The target is a DUF6950 domain-containing protein from Haematobacter.

Target sequence: MNRQMMLFDYIAAVWSRPMDDGHDCARFADDWYRAVHGESLMPFNYRSQGRALARLRKMGFADHVAYLATRLEECPVALGQVGDIAAVPGQQYPALGIVQGEGIYAPMPTGKIVVPLTAAERMFRL

Starting minibinder sequence: MVEYFEIIELKESPYGSVGKAKDENGREYLAIIYKDINGKKYVDLYSPETDEYFVRPLEDVKRR

Structure prediction before any mutation:
């Protein structure tokens, strides 16, 4: 199954899910990574968005973008490919999204949106 | 060339909507409905049969 087909299958499965303790932007990206690679980027459990960030800070990372930078190959934003993980501006901390073509699927606290590729601040190769 | 899409099945949610659409030839598409940063609604239309996708303003897609 090619990467684009895998992504649309994944998005279809999760896109209408409410943002809650089990479904936040970090889990959105990590569940995608696991769907492709069979293992998690962030193999630690947490019960909420705030607890996930607190755990990362206890580990010495300012946020989940800093953590991803130690786990994935970073690339220029303009070179983002289908399935790559993007850091986009968030309200309190950066949000994570998944690239599809010219857009980035981004689960925000206010709802799931698509932002242009140029809105990404950093890009990580899947 | 595909000019028209009609939503034939929709699971609506205030968080994000997913459904199915068909084109004028009856080919089915996965439909992902979202907003851009300005609140305008769009739909991504993906065909697993052809591995093609299209983006349309939601207002341009026929609904029941």

All structures and binding outcomes here are predictions of a model, and none has been measured.

The first design makes the edits K35R and I37V and scores level with the starting binder, which remains the template, the best design so far. Binder position 35 hydrogen-bonds to target V114 backbone to backbone, which either side chain allows. V37 trades a glancing contact with target V114 for packing on V115, to no evident benefit.

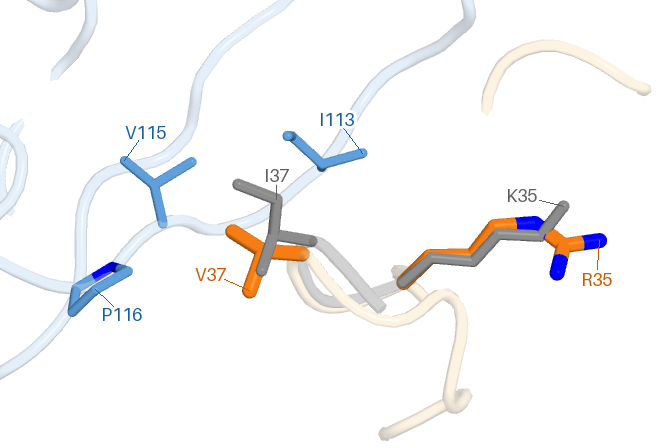
K35R and I37V near target I113, V115 and P116, with old side chains gray, new ones orange and target residues blue. Dashes in these pictures mark polar contacts in a single prediction; the discussion ignores those that don't recur across predictions.

With S17N and Y53E, the modelled interface deteriorates sharply. Binder position 17 only grazes target W15 in either form. Y53 lies against target F8 and Q100, whereas the glutamate hydrogen-bonds to Q4 and Q100 and leaves F8. Binder D51 also loses its bonds to target Q4. New polar contacts probably cannot repay the loss of hydrophobic cover on F8.

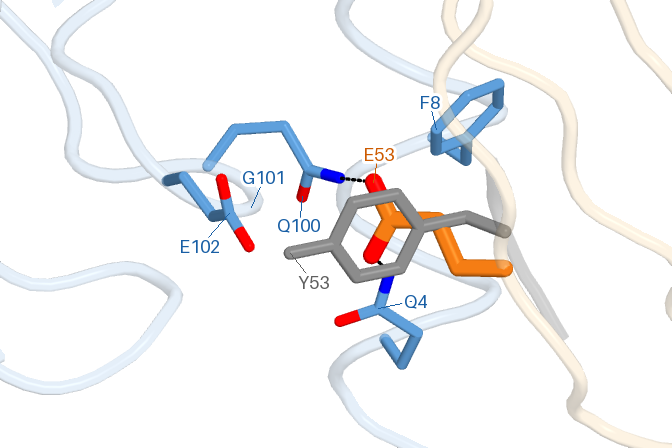
Y53E with target Q4, F8 and Q100.

A design combining K11A, Y34H and Y46I scores far below the template. The model cannot place it reliably, so only the old contacts can guide us. Binder K11 hardly reaches target S16, but Y34 rests on target W15 and V114, and Y46 on Q4, M5 and F8. Replacing the tyrosines is the likelier cause.

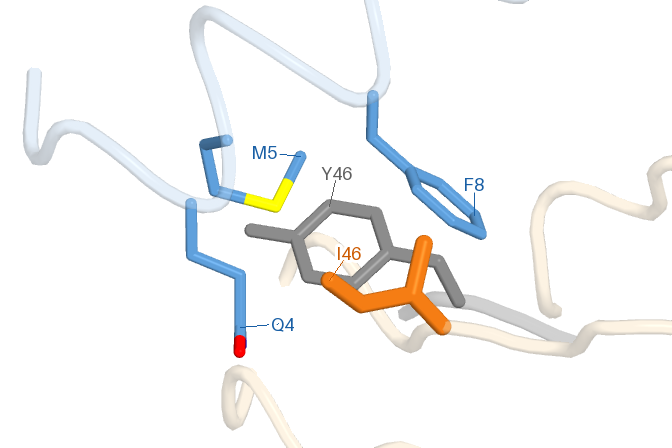
Y46I with target Q4, M5 and F8.

L30M with D44P is expected to reduce affinity. The methionine keeps target F8 but shifts from A12 to D9. The proline touches F8, but gives up the aspartate's hydrogen bond to target Y105 and removes a backbone NH from a binder strand. Bonds to target S16 and K112 also disappear. Either edit could be responsible.

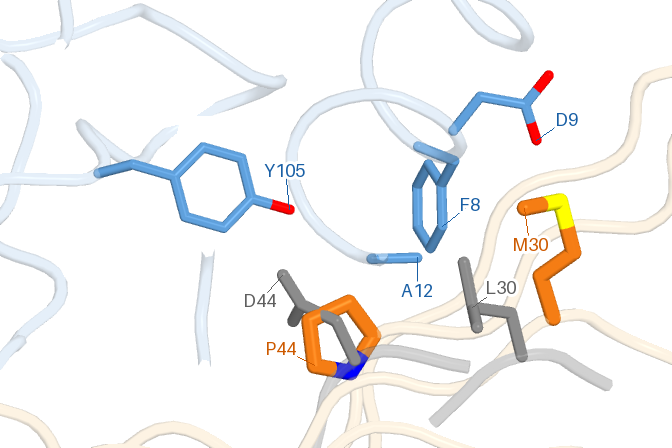
L30M and D44P with target F8, D9, A12 and Y105.

Next come S13Y and D36F, and the design falls far below the template. Binder S13 hydrogen-bonds to the backbone of target S16; the tyrosine instead packs on W15 and S16. F36 spreads over target V114, V115 and P116, where the aspartate made little contact. Meanwhile binder Y15 loses its backbone bond to target K112, and Y34 leaves target W15. The added bulk may disturb the existing fit.

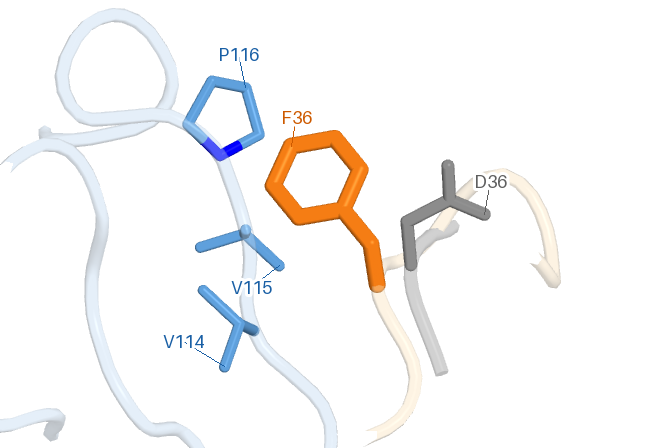
D36F with target V114, V115 and P116.

I33M and Y46H leave the modelled interface about as good as before, and the template stands. Binder position 33 bonds to target W15 through its backbone, which methionine preserves. H46 loses target Q4 but still covers M5 and F8, suggesting that a smaller flat ring can do the tyrosine's main job.

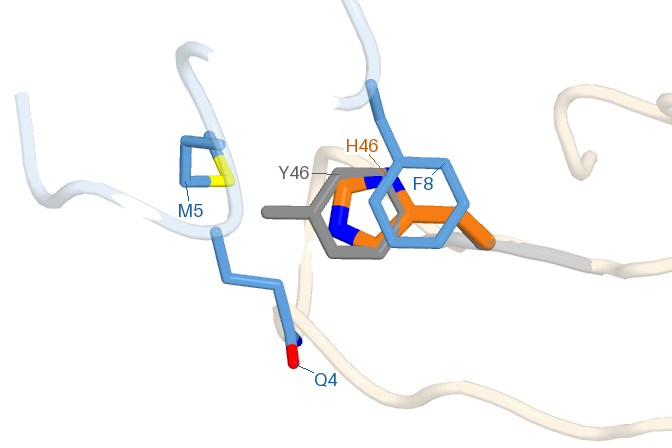
Y46H with target Q4, M5 and F8.

The design with Y15D and E24Q scores above the template and replaces it. Binder Y15 packs on target R17 and P18 and shares a backbone bond with K112. The aspartate lies against P18 and K112 and hydrogen-bonds to the backbone of M19. A negative charge may suit the nearby target lysine and arginine, though no salt bridge appears. Position 24 has no lasting target contact, but its contribution cannot be separated out.

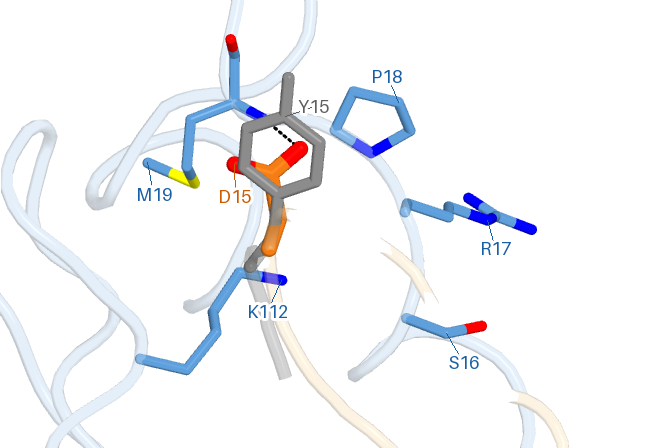
Y15D with target R17, P18, M19 and K112.

K11L and I32T together are expected to reduce affinity greatly. Binder L11 gains packing on target S16. I32 sits against the hydrophobic target residues I11, A12 and W15; the smaller threonine loses A12, as does binder L30. Placing a hydroxyl in this nonpolar patch, and filling it less well, is the probable cost.

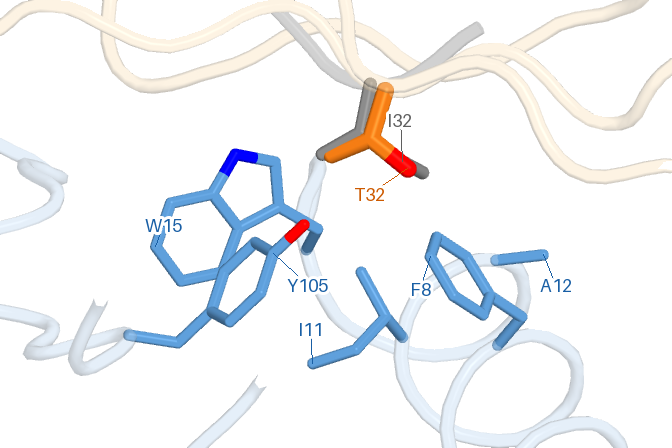
I32T with target F8, I11, A12 and W15.

Under I32F, Y34L and P48A, the design ranks far below the template. No dependable bound structure emerges, so there are no new contacts to read. Binder P48 only brushes target M5, while I32 and Y34 both press on target W15. Phenylalanine may crowd that site, or leucine may cover it poorly.

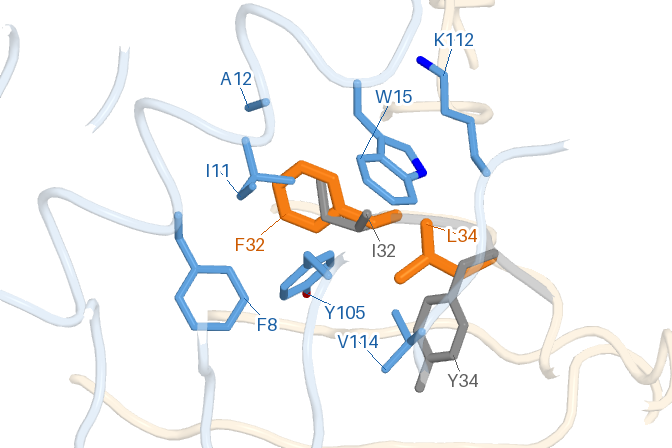
I32F and Y34L, laid onto the template's pose, with target I11, A12, W15 and V114.

Pairing K35R with Y46I makes the modelled interface deteriorate severely. Binder R35 keeps the template's backbone bonds to target K112 and V114. I46 reaches only target F8, giving up Q4 and M5, and binder D51 loses a bond to Q4. Since K35R was tolerated earlier, the inference is that a branched aliphatic side chain cannot replace the ring at 46.

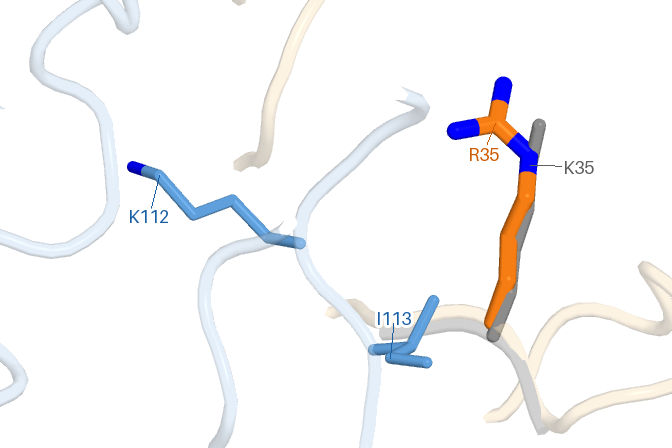
K35R with target K112 and I113.

P48K with D51N is expected to enhance affinity, and this design becomes the template. Where the proline scarcely met target M5, the lysine packs against it and forms a salt bridge with target D9. Its hydrocarbon stem and charged tip suit these adjacent residues well. Binder N51 keeps the bonds to target Q4, though not to N2 in this structure. The lysine looks the likelier source of the gain.

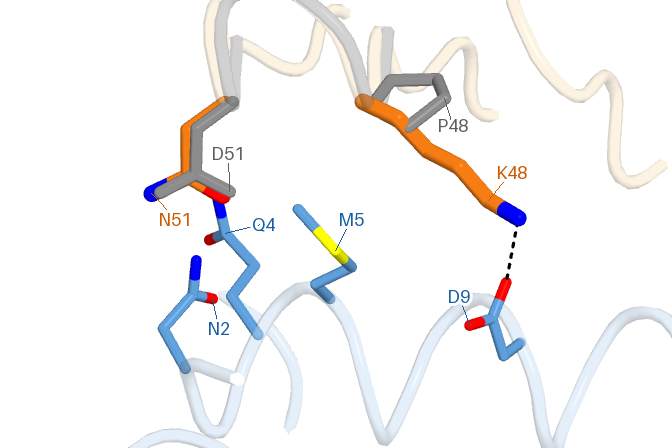
P48K and D51N with target N2, Q4, M5 and D9.

A design carrying I33V and Y53L scores about the same as the template, which is kept. Binder V33 retains the backbone bond to target W15, and L53 packs on target F8 as the tyrosine does. Set beside Y53E, this suggests that position 53 needs hydrophobic character but can do without a ring.

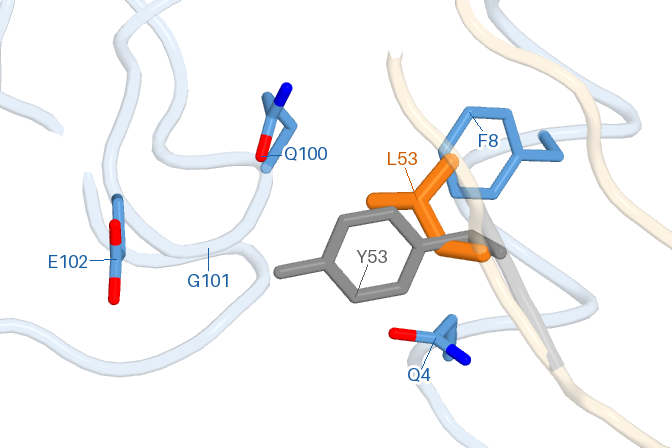
Y53L with target Q4, F8 and Q100.

With M1S, L30I and I37V, the modelled interface improves, and all three edits are carried forward. Binder position 1 stays clear of the target. I30 keeps target F8 but loses A12, and V37 gains packing on target V115. Elsewhere, binder I32 reaches target Y105 and binder K11 settles on S16. I37V brought no gain alongside K35R, so a subtle adjustment of the whole fit may matter more than any single contact.

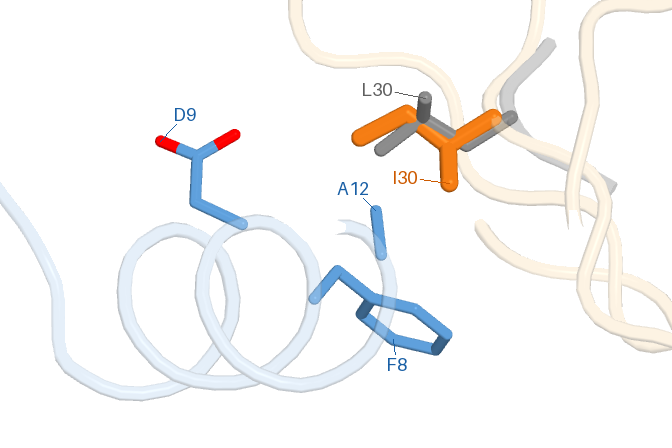
L30I with target F8, D9 and A12.

K11L and K48R bring no expected change in affinity and are not adopted. Binder L11 packs on target S16 like the lysine, and R48 preserves both the M5 packing and the D9 salt bridge. Either long, positive side chain appears to serve at 48. The tolerance of K11L here also points to I32T as the cause of that earlier pair's decline.

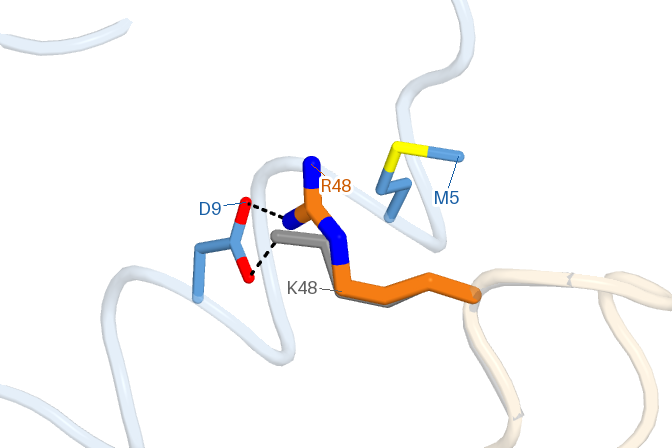
K48R with target M5 and D9.

The design with V18K and Y34F scores below the template. Binder F34 keeps the contacts with target W15 and V114. V18 packs on target A12 and W15, but the lysine exchanges this for a hydrogen bond to the A12 backbone. Binder bonds to target K112 and Q4 are lost too. Uncovering the tryptophan is a plausible cause, although the missing tyrosine hydroxyl may also count.

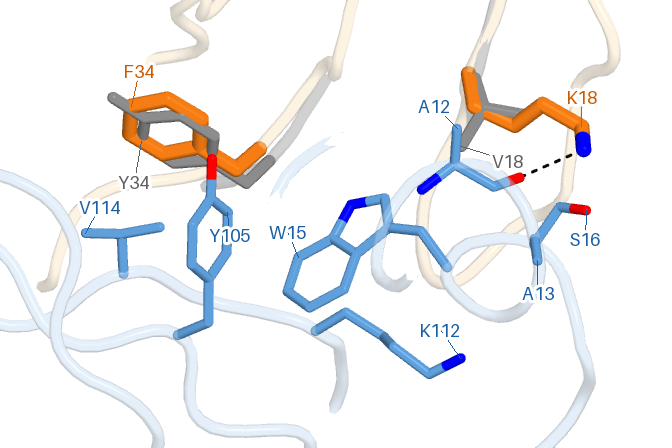
V18K and Y34F with target A12, W15 and V114.

Reverting two positions through D15Y and N51D leaves the design level with the template, which stays. In the template, binder D15 now packs on target K112 and shares a backbone bond with it; tyrosine keeps the bond and returns to R17 and P18. Binder D51 bonds to target N2 and Q4 just as N51 now does. Neither D15 nor N51 seems essential, which supports K48 as the useful edit of its pair.

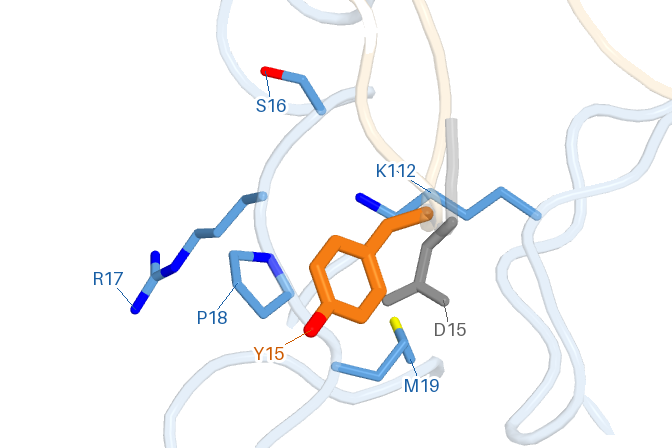
D15Y with target R17, P18 and K112.

K11R and Y34I cause the modelled interface to deteriorate. Binder R11 loses steady contact with target S16. I34 keeps target V114 and reaches Y105 but leaves W15, while binder I32 loses Y105 and K35 its bond to target K112. A broad ring at 34 probably spans W15 and V114 better, though every replacement tried there comes with other edits.

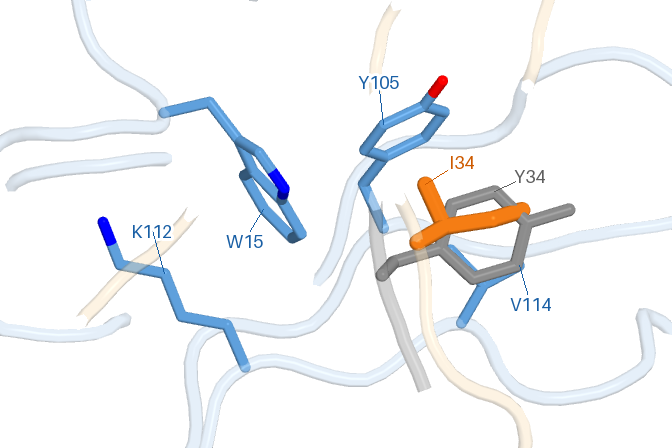
Y34I with target W15, Y105 and V114.

D15Q with K48V is expected to reduce affinity substantially. Binder Q15 keeps the backbone bond to target K112 and packs on R17 and P18, much as the tolerated tyrosine does. V48 still touches target M5 but cannot pair with D9, and backbone bonds from binder K35 and N51 also vanish. The lost salt bridge is the leading explanation, though the glutamine may contribute.

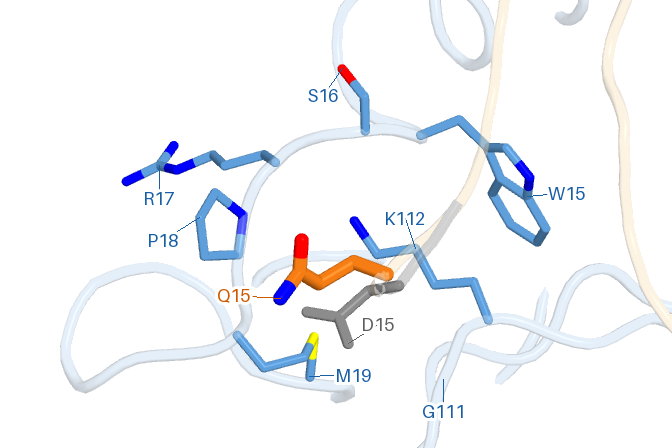
D15Q with target R17, P18 and K112.

The best design carries M1S, Y15D, E24Q, L30I, I37V, P48K and D51N, and scores far above the starting binder, with a confidently modelled interface.

Final sequence: SVEYFEIIELKESPDGSVGKAKDQNGREYIAIIYKDVNGKKYVDLYSKETNEYFVRPLEDVKRR

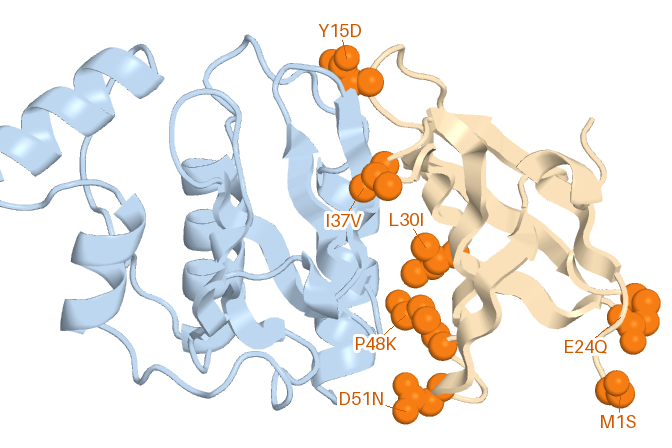
The whole final complex, with the target pale blue, the binder pale orange and side chains that differ from the start as orange spheres.

The predictions favor a binder that covers the target's hydrophobic surface from M5 and F8 through I11, A12 and W15 to V114. On the binder, that means valine at 18, leucine or isoleucine at 30, isoleucine at 32, tyrosine at 34, a flat ring such as tyrosine or histidine at 46, and tyrosine or leucine at 53. Binder positions 33 and 35 bond through their backbones and accept the similar side chains tried.

Around this core, the model favors lysine or arginine at binder position 48, to lie along target M5 and pair with D9. Aspartate or asparagine at 51 suits target N2 and Q4, and aspartate or tyrosine serves at 15. Binder S13 and D44 are best left with their hydrogen bonds to target S16 and Y105.

Most edits are tested in combination, so the warnings are inferences. The predictions disfavor charges at binder positions 18 and 53, a polar or larger residue at 32, aliphatic replacements at 34 and 46, loss of the positive charge at 48, and bulky rings added together at 13 and 36.